The target is a permease from Edwardsiella, or possibly one domain of that protein. The site in question included a helical stretch bearing Gln14, Gln17, Val18, Asp20, Tyr21 and Tyr22, with Gln24 just beyond it. It also took in a loop from Ala55 to Ser60, the helix residues Pro61 to Glu63, and a patch from Val92 to Lys98. All the structures and binding effects described here were computed, and none was measured.

Target sequence: MMTREERAMSRYDQGKQVFDYYTQQSKHHLSDEIGDVAPEIQRYIVEFVFGEIYARPGLSPGEKTLTAISALATLGSCEAELTANINNALNVAVAPKKILDTLIHLIPYAGLPRTLNAIRVAQRVFADRDITLPRPPASTRSHGAPDGE

Starting design, a 75-residue minibinder: SKMLEELLAQFSPEELEEYKRAFRGLSPKQKKLALNMARVMVRNGSFDADEARSIKKGENAALLVAVMIVLAQNQ

Predicted structure:
């Protein structure tokens, strides 16, 4: 017979499983200073942001990360959180090109300056992971336009 | 389970094999994280067959397989 304790999982434990899935236990999340000064903020992030909001049905993990990226890029001045959320998107297998295409899609809404700043953040994350995006072969473009230059 | 049957019915054998490869390609740490996430999703009722269709085409395919494994283990 299973006891109730064997079936129960605390809010923190459930949130931690979701949190670890997205962050892959990497060091790009909250700094030690925030945890030392306001440990309840770390608990809110684990239990509420990940344990409740990110645990909701309706969006795939990739869609959730792209939604967060879009909001943070548009808000601006959130580079630490934008960095963390781009890393989370990569951790849940969102393609790097899809992240860039998402940011480009923001231009009509966030404007070029905020979008370029967000693209620079993404470029730094990709560089830290040794990710290089494909581009057209230079020889194909250099020989002239494909349509009969 | 009914959920597992609904998930299996939404995908061709070729799609399911592709998704299984995505899961098998994960590191041991990544497999553990995906299975733990899947257990939370199944326990909370936060995954359904209609959502499986939106995950397809490579994004989160490994998580879909992790959900199927957890559903099969709960039978």
């Amino acid at each position: 017979m299973m006891t109730r304790e064997e079936r129960a999982m605390s809010r923190y434990d459930q949130g931690k499983q979701v949190f670890d899935y997205y962050t892959q236990q990497s060091k790009h999340h909250l700094s030690d200073e925030i945890g030392d000064v306001a440990p309840e903020i770390q608990r809110y992030i684990v239990e509420f942001v990940f344990g409740e909001i990110y645990a909701r049905p309706g969006l795939s993990p990739g869609e959730k990360t792209l939604t967060a990226i879009s909001a943070l890029a548009t808000l601006g001045s959130c580079e630490a959180e934008l960095t963390a959320n781009i890393n989370n998107a990569l951790n849940v297998a969102v393609a790097p090109k899809k992240i860039l295409d998402t940011l480009i899609h923001l231009i009509p809404y966030a404007g070029l300056p905020r979008t370029l700043n967000a693209i620079r953040v993404a470029q730094r994350v990709f560089a830290d992971r040794d990710i290089t995006l494909p581009r057209p072969p230079a020889s194909t473009r250099s020989h002239g336009a494909p349509d009969g230059e | 389970s009914k959920m597992l049957e609904e998930l299996l019915a939404q995908f061709s054998p070729e799609e399911l094999e592709e998704y299984k490869r995505a899961f098998r390609g994960l590191s041991p740490k990544q497999k553990k994280l995906a299975l733990n996430m899947a257990r939370v999703m199944v326990r909370n009722g936060s995954f359904d067959a209609d959502e499986a269709r939106s995950i397809k085409k490579g994004e989160n395919a490994a998580l879909l397989v992790a959900v199927m494994i957890v559903l099969a283990q709960n039978q």

At the start, the binder's third helix lay along the target's helical stretch, presenting Lys29, Leu33, Asn36, Met37, Val40 and Asn44. Binder Ser46 and Glu51 met the target's loop, while Glu59, Asn60 and Leu63 reached toward target Lys98, Pro61 and Tyr21. Each mutant was built on the running best and compared with it, beginning with this design.

With p.Glu51Ser installed, the design was predicted to be an equivalent binder. The glutamate, in the fourth helix, had rested against target Pro57 and hydrogen-bonded to the backbone of Gly58. The shorter serine only grazed Gly58, so those contacts seemed dispensable. The starting design stayed in place.

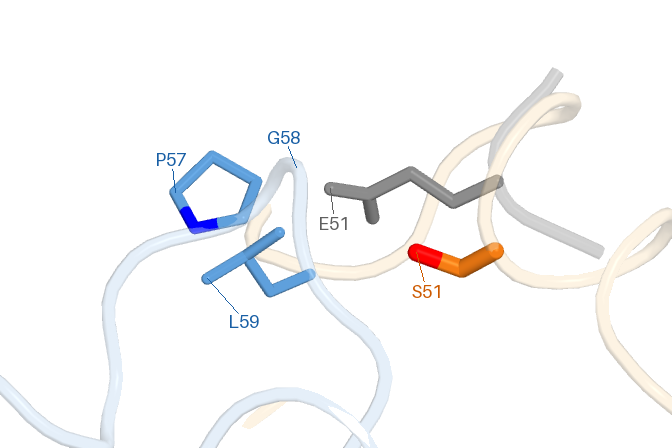
The p.Glu51Ser site beside target Pro57, Gly58 and Leu59, with the old side chain gray, the new one orange and target residues blue. Only one of the repeated predictions is pictured each time, with dashes for its possible hydrogen bonds; some don't hold up in repeat predictions, and the text doesn't count them.

Carrying p.Leu33Phe/p.Asn36Ser/p.Asn44His, the binder was expected to bind less readily, and the mutations were dropped. All three sat in the third helix, where the leucine had lain against target Asp20 and Gln24, and the asparagines had hydrogen-bonded to Gln17 and Gln14. The mutant had no reliable docked position. Extra bulk or lost hydrogen bonds could have been responsible, but no single mutation could be blamed.

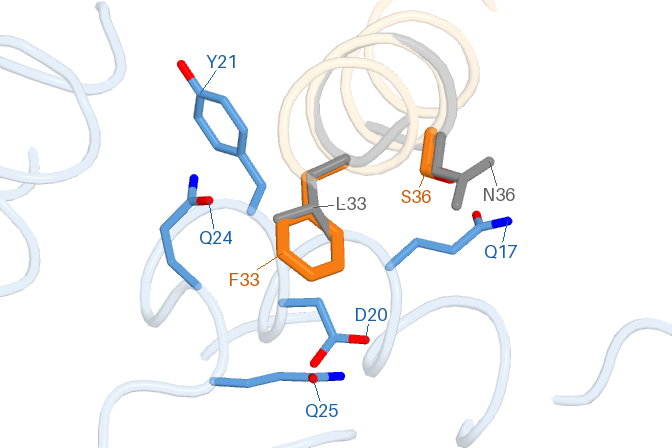
The p.Leu33Phe/p.Asn36Ser sites with target Gln17, Asp20, Tyr21, Gln24 and Gln25.

Swapping in p.Ala34His left modelled binding just about level with the running best. The alanine, also in the third helix, had hardly reached target Tyr21, whereas the histidine ring settled against it. Meanwhile binder Lys29 lost its hydrogen bond to the backbone of target Gln24, perhaps offsetting the gain. The mutant was not kept.

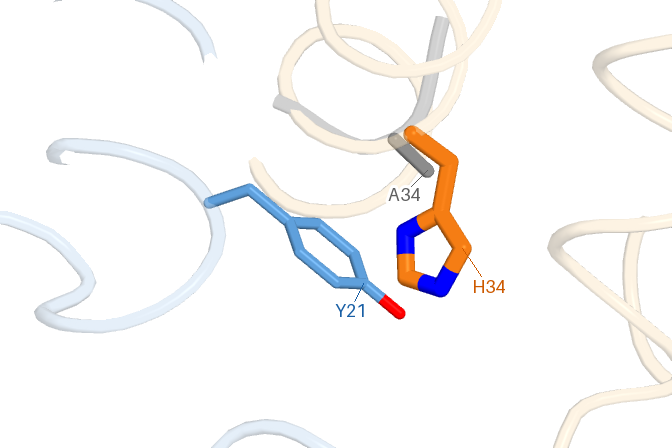
The p.Ala34His site next to target Tyr21.

For p.Ala34His/p.Val40Ile/p.Arg43Phe, predicted affinity was essentially unaltered, and the starting design remained. The histidine again met target Tyr21. Further along the helix, isoleucine traded valine's contact with target Gln17 for Gln14 and Val18. The arginine had only brushed target Arg7 and Met9, and phenylalanine found no lasting partner. Binder Asn60 gained a hydrogen bond to target Tyr21, but Lys29 lost its backbone bond and Glu51 let go of the target's loop.

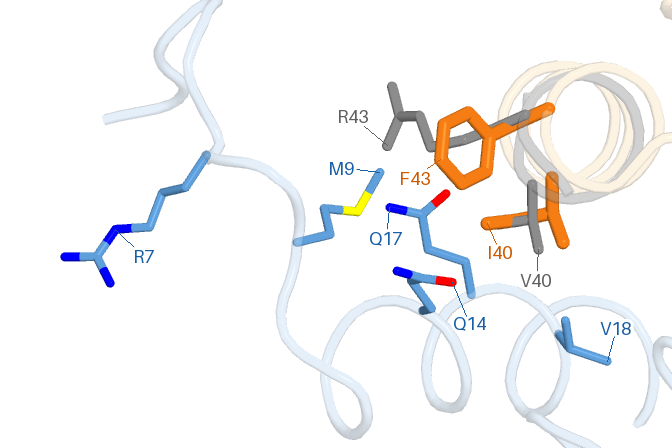
The p.Val40Ile/p.Arg43Phe sites with target Arg7, Met9, Gln14, Gln17 and Val18.

The computed effect of p.Lys29Asn/p.Met37Tyr/p.Glu51Ser on binding was roughly null, so it too was set aside. Tyrosine kept methionine's contacts with target Val18 and Tyr21, reached Tyr22, and hydrogen-bonded to both Tyr22 and the backbone of Tyr54. Asparagine bonded to target Gln25 in place of lysine's bond to the Gln24 backbone, and serine held the Gly58 backbone while losing Pro57. There was apparently room for an aromatic ring at binder position 37.

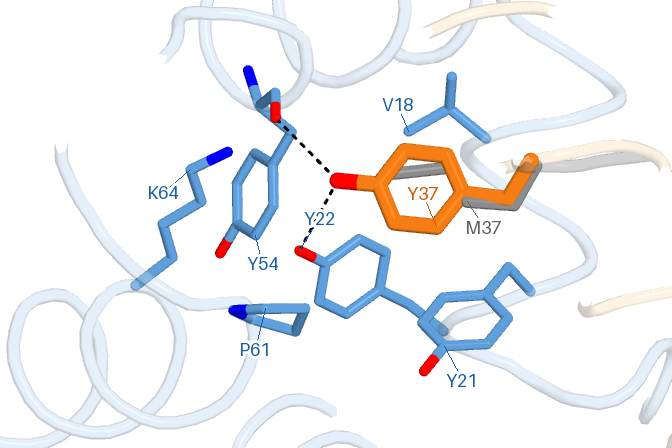
The p.Met37Tyr site among target Val18, Tyr21, Tyr22, Tyr54, Pro61 and Lys64.

Honestly, the p.Ala61Pro mutant looked like a wash in the predictions, and it was not adopted. Neither residue, at the start of the binder's fifth helix, had a steady hold on the target. Proline is often tolerated in a helix's first turn. Next door, binder Asn60 exchanged its contact with target Pro61 for hydrogen bonds to Tyr21 and the Val92 backbone.

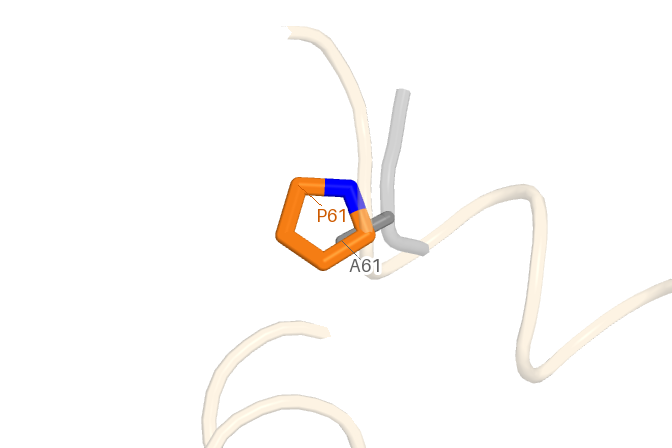
The p.Ala61Pro site, with no target residue near enough to draw.

With p.Ala22Glu/p.Ala34His/p.Asn60Asp installed, the design was predicted to be a superior binder and became the running best. Position 22, in the second helix, stayed clear of the target, and the histidine lay against target Tyr21 as before. In the loop preceding the fifth helix, asparagine had leaned on target Pro61, whereas aspartate hydrogen-bonded to Tyr21. A carboxylate is a good acceptor for a tyrosine hydroxyl, which made it a plausible contributor, especially as the histidine alone had made little difference. Still, this mutant did not separate the three.

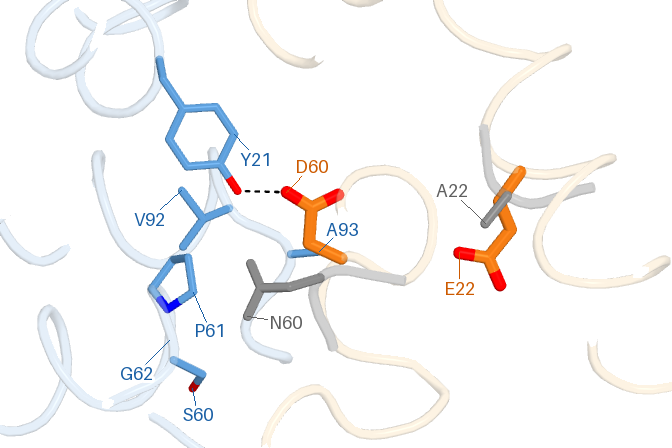
The p.Asn60Asp/p.Ala22Glu sites, with target Tyr21, Ser60, Pro61, Gly62, Val92 and Ala93.

Carrying p.Leu8Met, the binder was expected to bind more readily, and this became the running best. Neither side chain, in the first helix, made steady contact with the target. Binder Lys29 gained a hydrogen bond to target Gln25, so the flexible methionine may have adjusted the binder's own packing, though the contacts did not establish a cause.

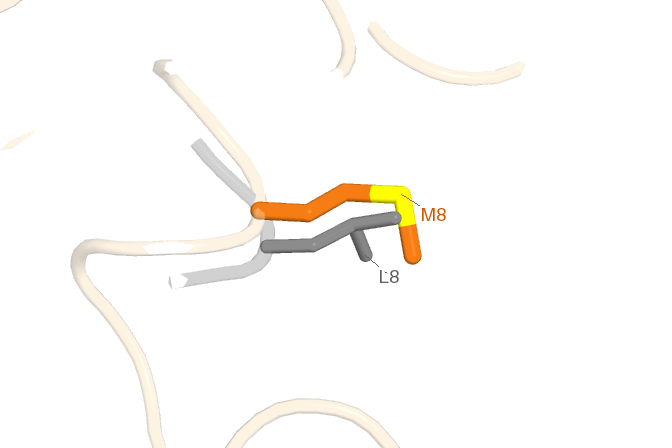
The p.Leu8Met site, with no target residue within drawing range.

Swapping in p.Lys29Thr/p.Leu33His/p.Met37Leu gave a far weaker binder in the model, and it was discarded. Lysine had bonded to target Gln25, leucine had covered Asp20 and Gln24, and methionine had lain across Val18 and Tyr21. No dependable pose emerged for the mutant. Altering three successive turns of the contact helix probably spoiled its fit, with each mutation's share unknown.

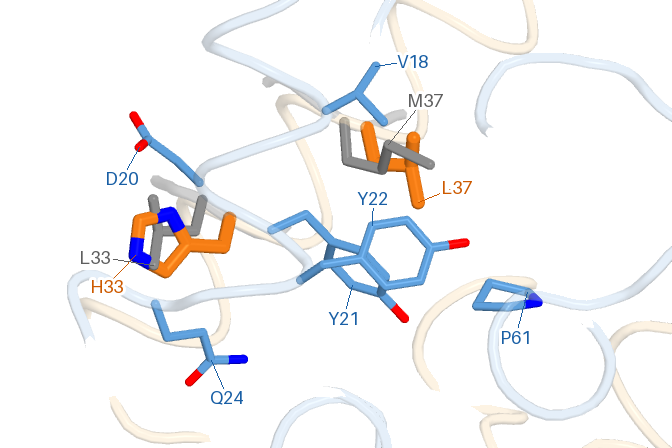
The p.Leu33His/p.Met37Leu sites with target Val18, Asp20, Tyr21, Tyr22, Gln24 and Pro61.

For p.Val67Ala, predicted affinity was about unaltered, and the running best stood. Neither residue at this fifth-helix position engaged the target. Binder Gln30 picked up a hydrogen bond to target Gln24, and binder Ile55 met target Pro61, without a clear benefit.

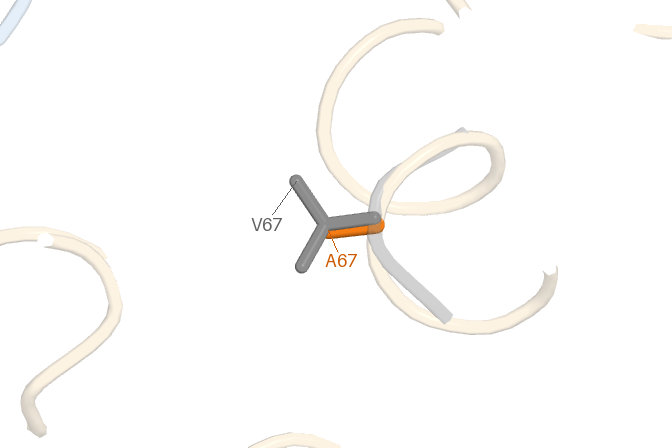
The p.Val67Ala site, with no target residue close enough to show.

The computed effect of p.Met37Ile/p.Arg43His/p.Glu59Tyr was strongly unfavorable, and the mutant was rejected. The methionine had covered target Val18 and Tyr21, the arginine had skimmed Gln14, and the loop glutamate had formed a salt bridge with Lys98. The complex could not be modelled with confidence. Tyrosine removed the charge needed for that bridge, and branched isoleucine lacks methionine's reach, so either might have mattered.

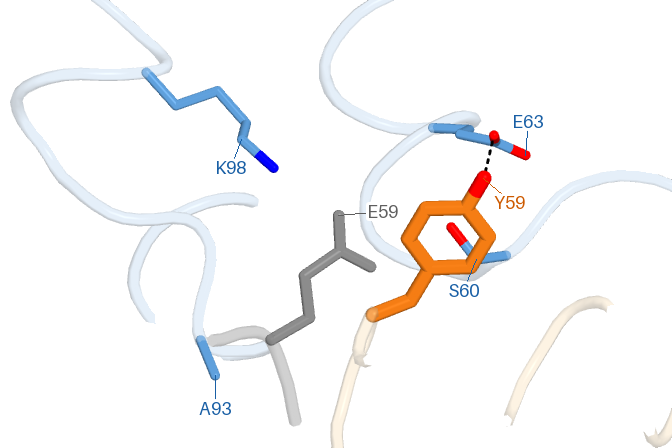
The p.Glu59Tyr site with target Ser60, Glu63, Ala93 and Lys98.

Honestly, p.Leu33Phe/p.Met37Gln/p.Glu51Gln looked like a big predicted step backward, and it went no further. No convincing pose replaced the old contacts of leucine with target Asp20 and Gln24, methionine with Val18 and Tyr21, and glutamate with the Gly58 backbone. Since binder position 51 had earlier tolerated serine, suspicion fell more on the bulky phenylalanine and on a polar amide facing a hydrophobic patch.

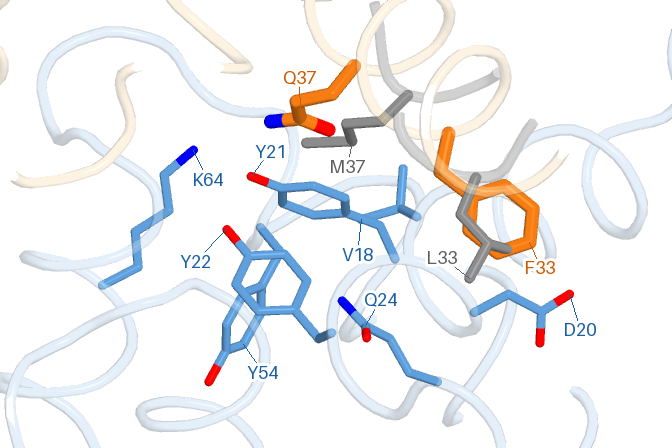
The p.Met37Gln/p.Leu33Phe sites with target Val18, Asp20, Tyr21, Tyr22, Gln24, Tyr54 and Lys64.

With p.Asp60Leu installed, the design was predicted to be a far inferior binder, so the aspartate stayed. Leucine lay against target Pro61 but could not reproduce the hydrogen bond to Tyr21. Elsewhere, binder Gln30 gained a bond to target Gln24 while Lys29 lost its bond to Gln25. Leucine resembles aspartate in shape, so this lone mutation suggested that polarity mattered here, consistent with the earlier tolerance of asparagine.

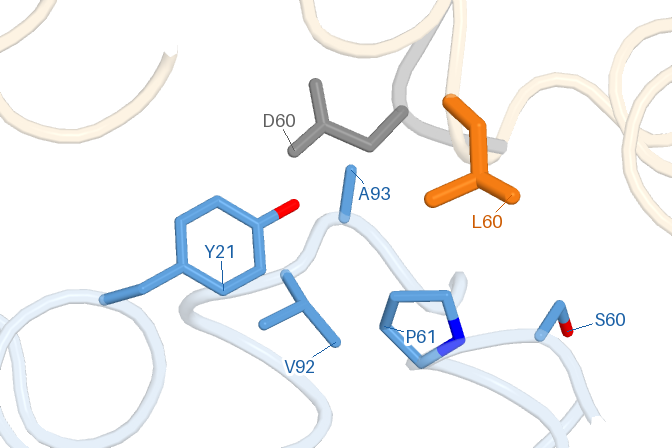
The p.Asp60Leu site with target Tyr21, Ser60, Pro61, Val92 and Ala93.

Carrying p.Asp48Thr/p.Val67Ala/p.Gln73Glu, the binder was expected to bind more readily, and it took over as the running best. Position 48 sat in a loop and the others in the fifth helix, none in steady contact with the target before or after. Yet binder Met37 now reached target Tyr22, Met41 met Pro61, and Glu51 nestled against Gly58. The binder may have seated itself more snugly. The alanine alone had been neutral, hinting that the other mutations or the combination mattered.

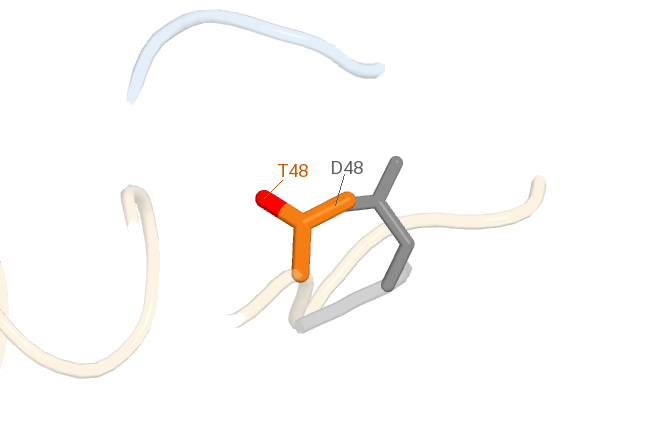
The p.Asp48Thr site, with no target residue near enough to appear.

Swapping in p.Gln30Leu/p.Glu59Phe/p.Asp60Met produced a much weaker predicted binder, which was dropped. The third-helix glutamine had only grazed target Gln24, but the loop residues had been busy. The glutamate had hydrogen-bonded to target Ser60 and the backbones of Gly62 and Glu63. The aspartate had bonded to Tyr21 and lain against Val92, with a backbone-to-backbone bond there too. The mutant had no trustworthy pose, plausibly because hydrophobic side chains could not replace the carboxylates' bonds.

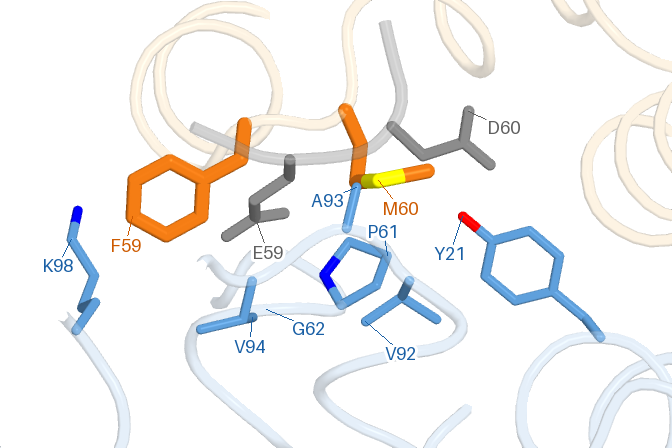
The p.Asp60Met/p.Glu59Phe sites with target Tyr21, Pro61, Gly62, Val92, Ala93, Val94 and Lys98.

For p.Arg53Glu, predicted affinity was improved, and the mutation was carried forward. This fourth-helix position had no steady target contact with either charge, although binder Gln30 gained a hydrogen bond to target Gln24. That bond had also appeared in mutants that did not improve, so the contacts left the gain unexplained.

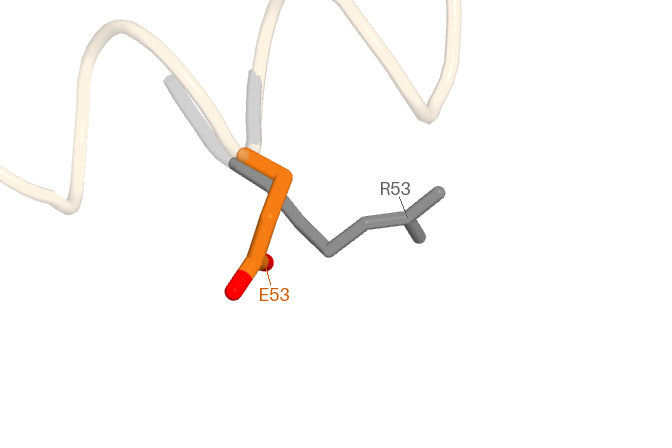
The p.Arg53Glu site, with no target residue close enough to draw.

The computed effect of p.Ala62Ile was severely unfavorable, and the alanine was retained. It sat early in the binder's fifth helix without a steady target contact, yet the mutant could not be docked reliably. A larger, branched side chain may have crowded the binder's own fold and displaced the neighboring loop.

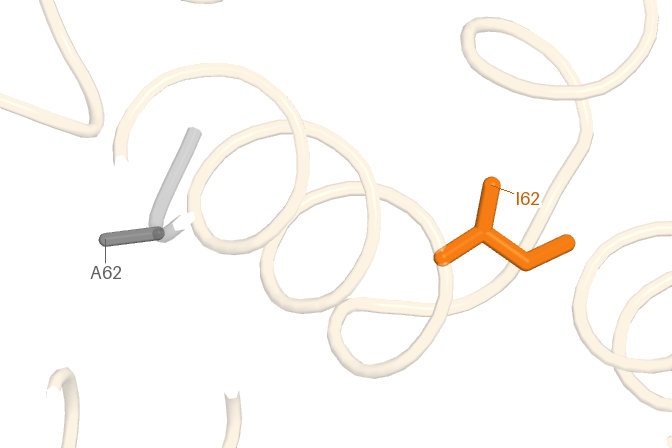
The p.Ala62Ile mutant laid onto the earlier design's pose, with no target residue near enough to draw.

The best design overall carried p.Leu8Met/p.Ala22Glu/p.Ala34His/p.Asp48Thr/p.Arg53Glu/p.Asn60Asp/p.Val67Ala/p.Gln73Glu. It was predicted to bind far better than the start, with a confidently modelled interface.

Final design: SKMLEELMAQFSPEELEEYKREFRGLSPKQKKLHLNMARVMVRNGSFTADEAESIKKGEDAALLVAAMIVLAENQ

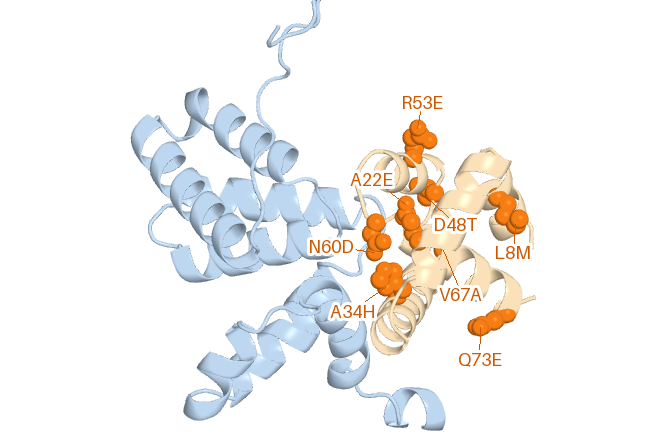
The whole final complex, with the target pale blue, the binder pale orange and side chains that differ from the start as orange spheres.

The predictions favored a binder that surrounded target Tyr21, with His34, Met37 and Leu63 against it and Asp60 hydrogen-bonding to it. Along the third helix, they favored keeping hydrophobic Leu33, Met37, Val40 and Met41 against target Asp20, Val18, Tyr22 and Pro61, flanked by the polar amides of Gln30, Asn36 and Asn44. They also favored acidic side chains at binder positions 59 and 60, with Glu59 accepting hydrogen bonds around target Ser60, Gly62 and Glu63. Binder Glu51, Ser54 and Ile55 completed the contact with target Gly58, Glu63 and Pro61, though position 51 had tolerated serine.

The clearest things to avoid, by these predictions, were a hydrophobic side chain at binder position 60 and extra bulk at 62. Replacing Leu33 or Glu59, or putting leucine, isoleucine or glutamine at 37, also looked risky, although those mutations were only seen in combinations. Away from the interface, the predictions favored Met8 and Glu53, so positions that never steadily touched this target were also worth exploring.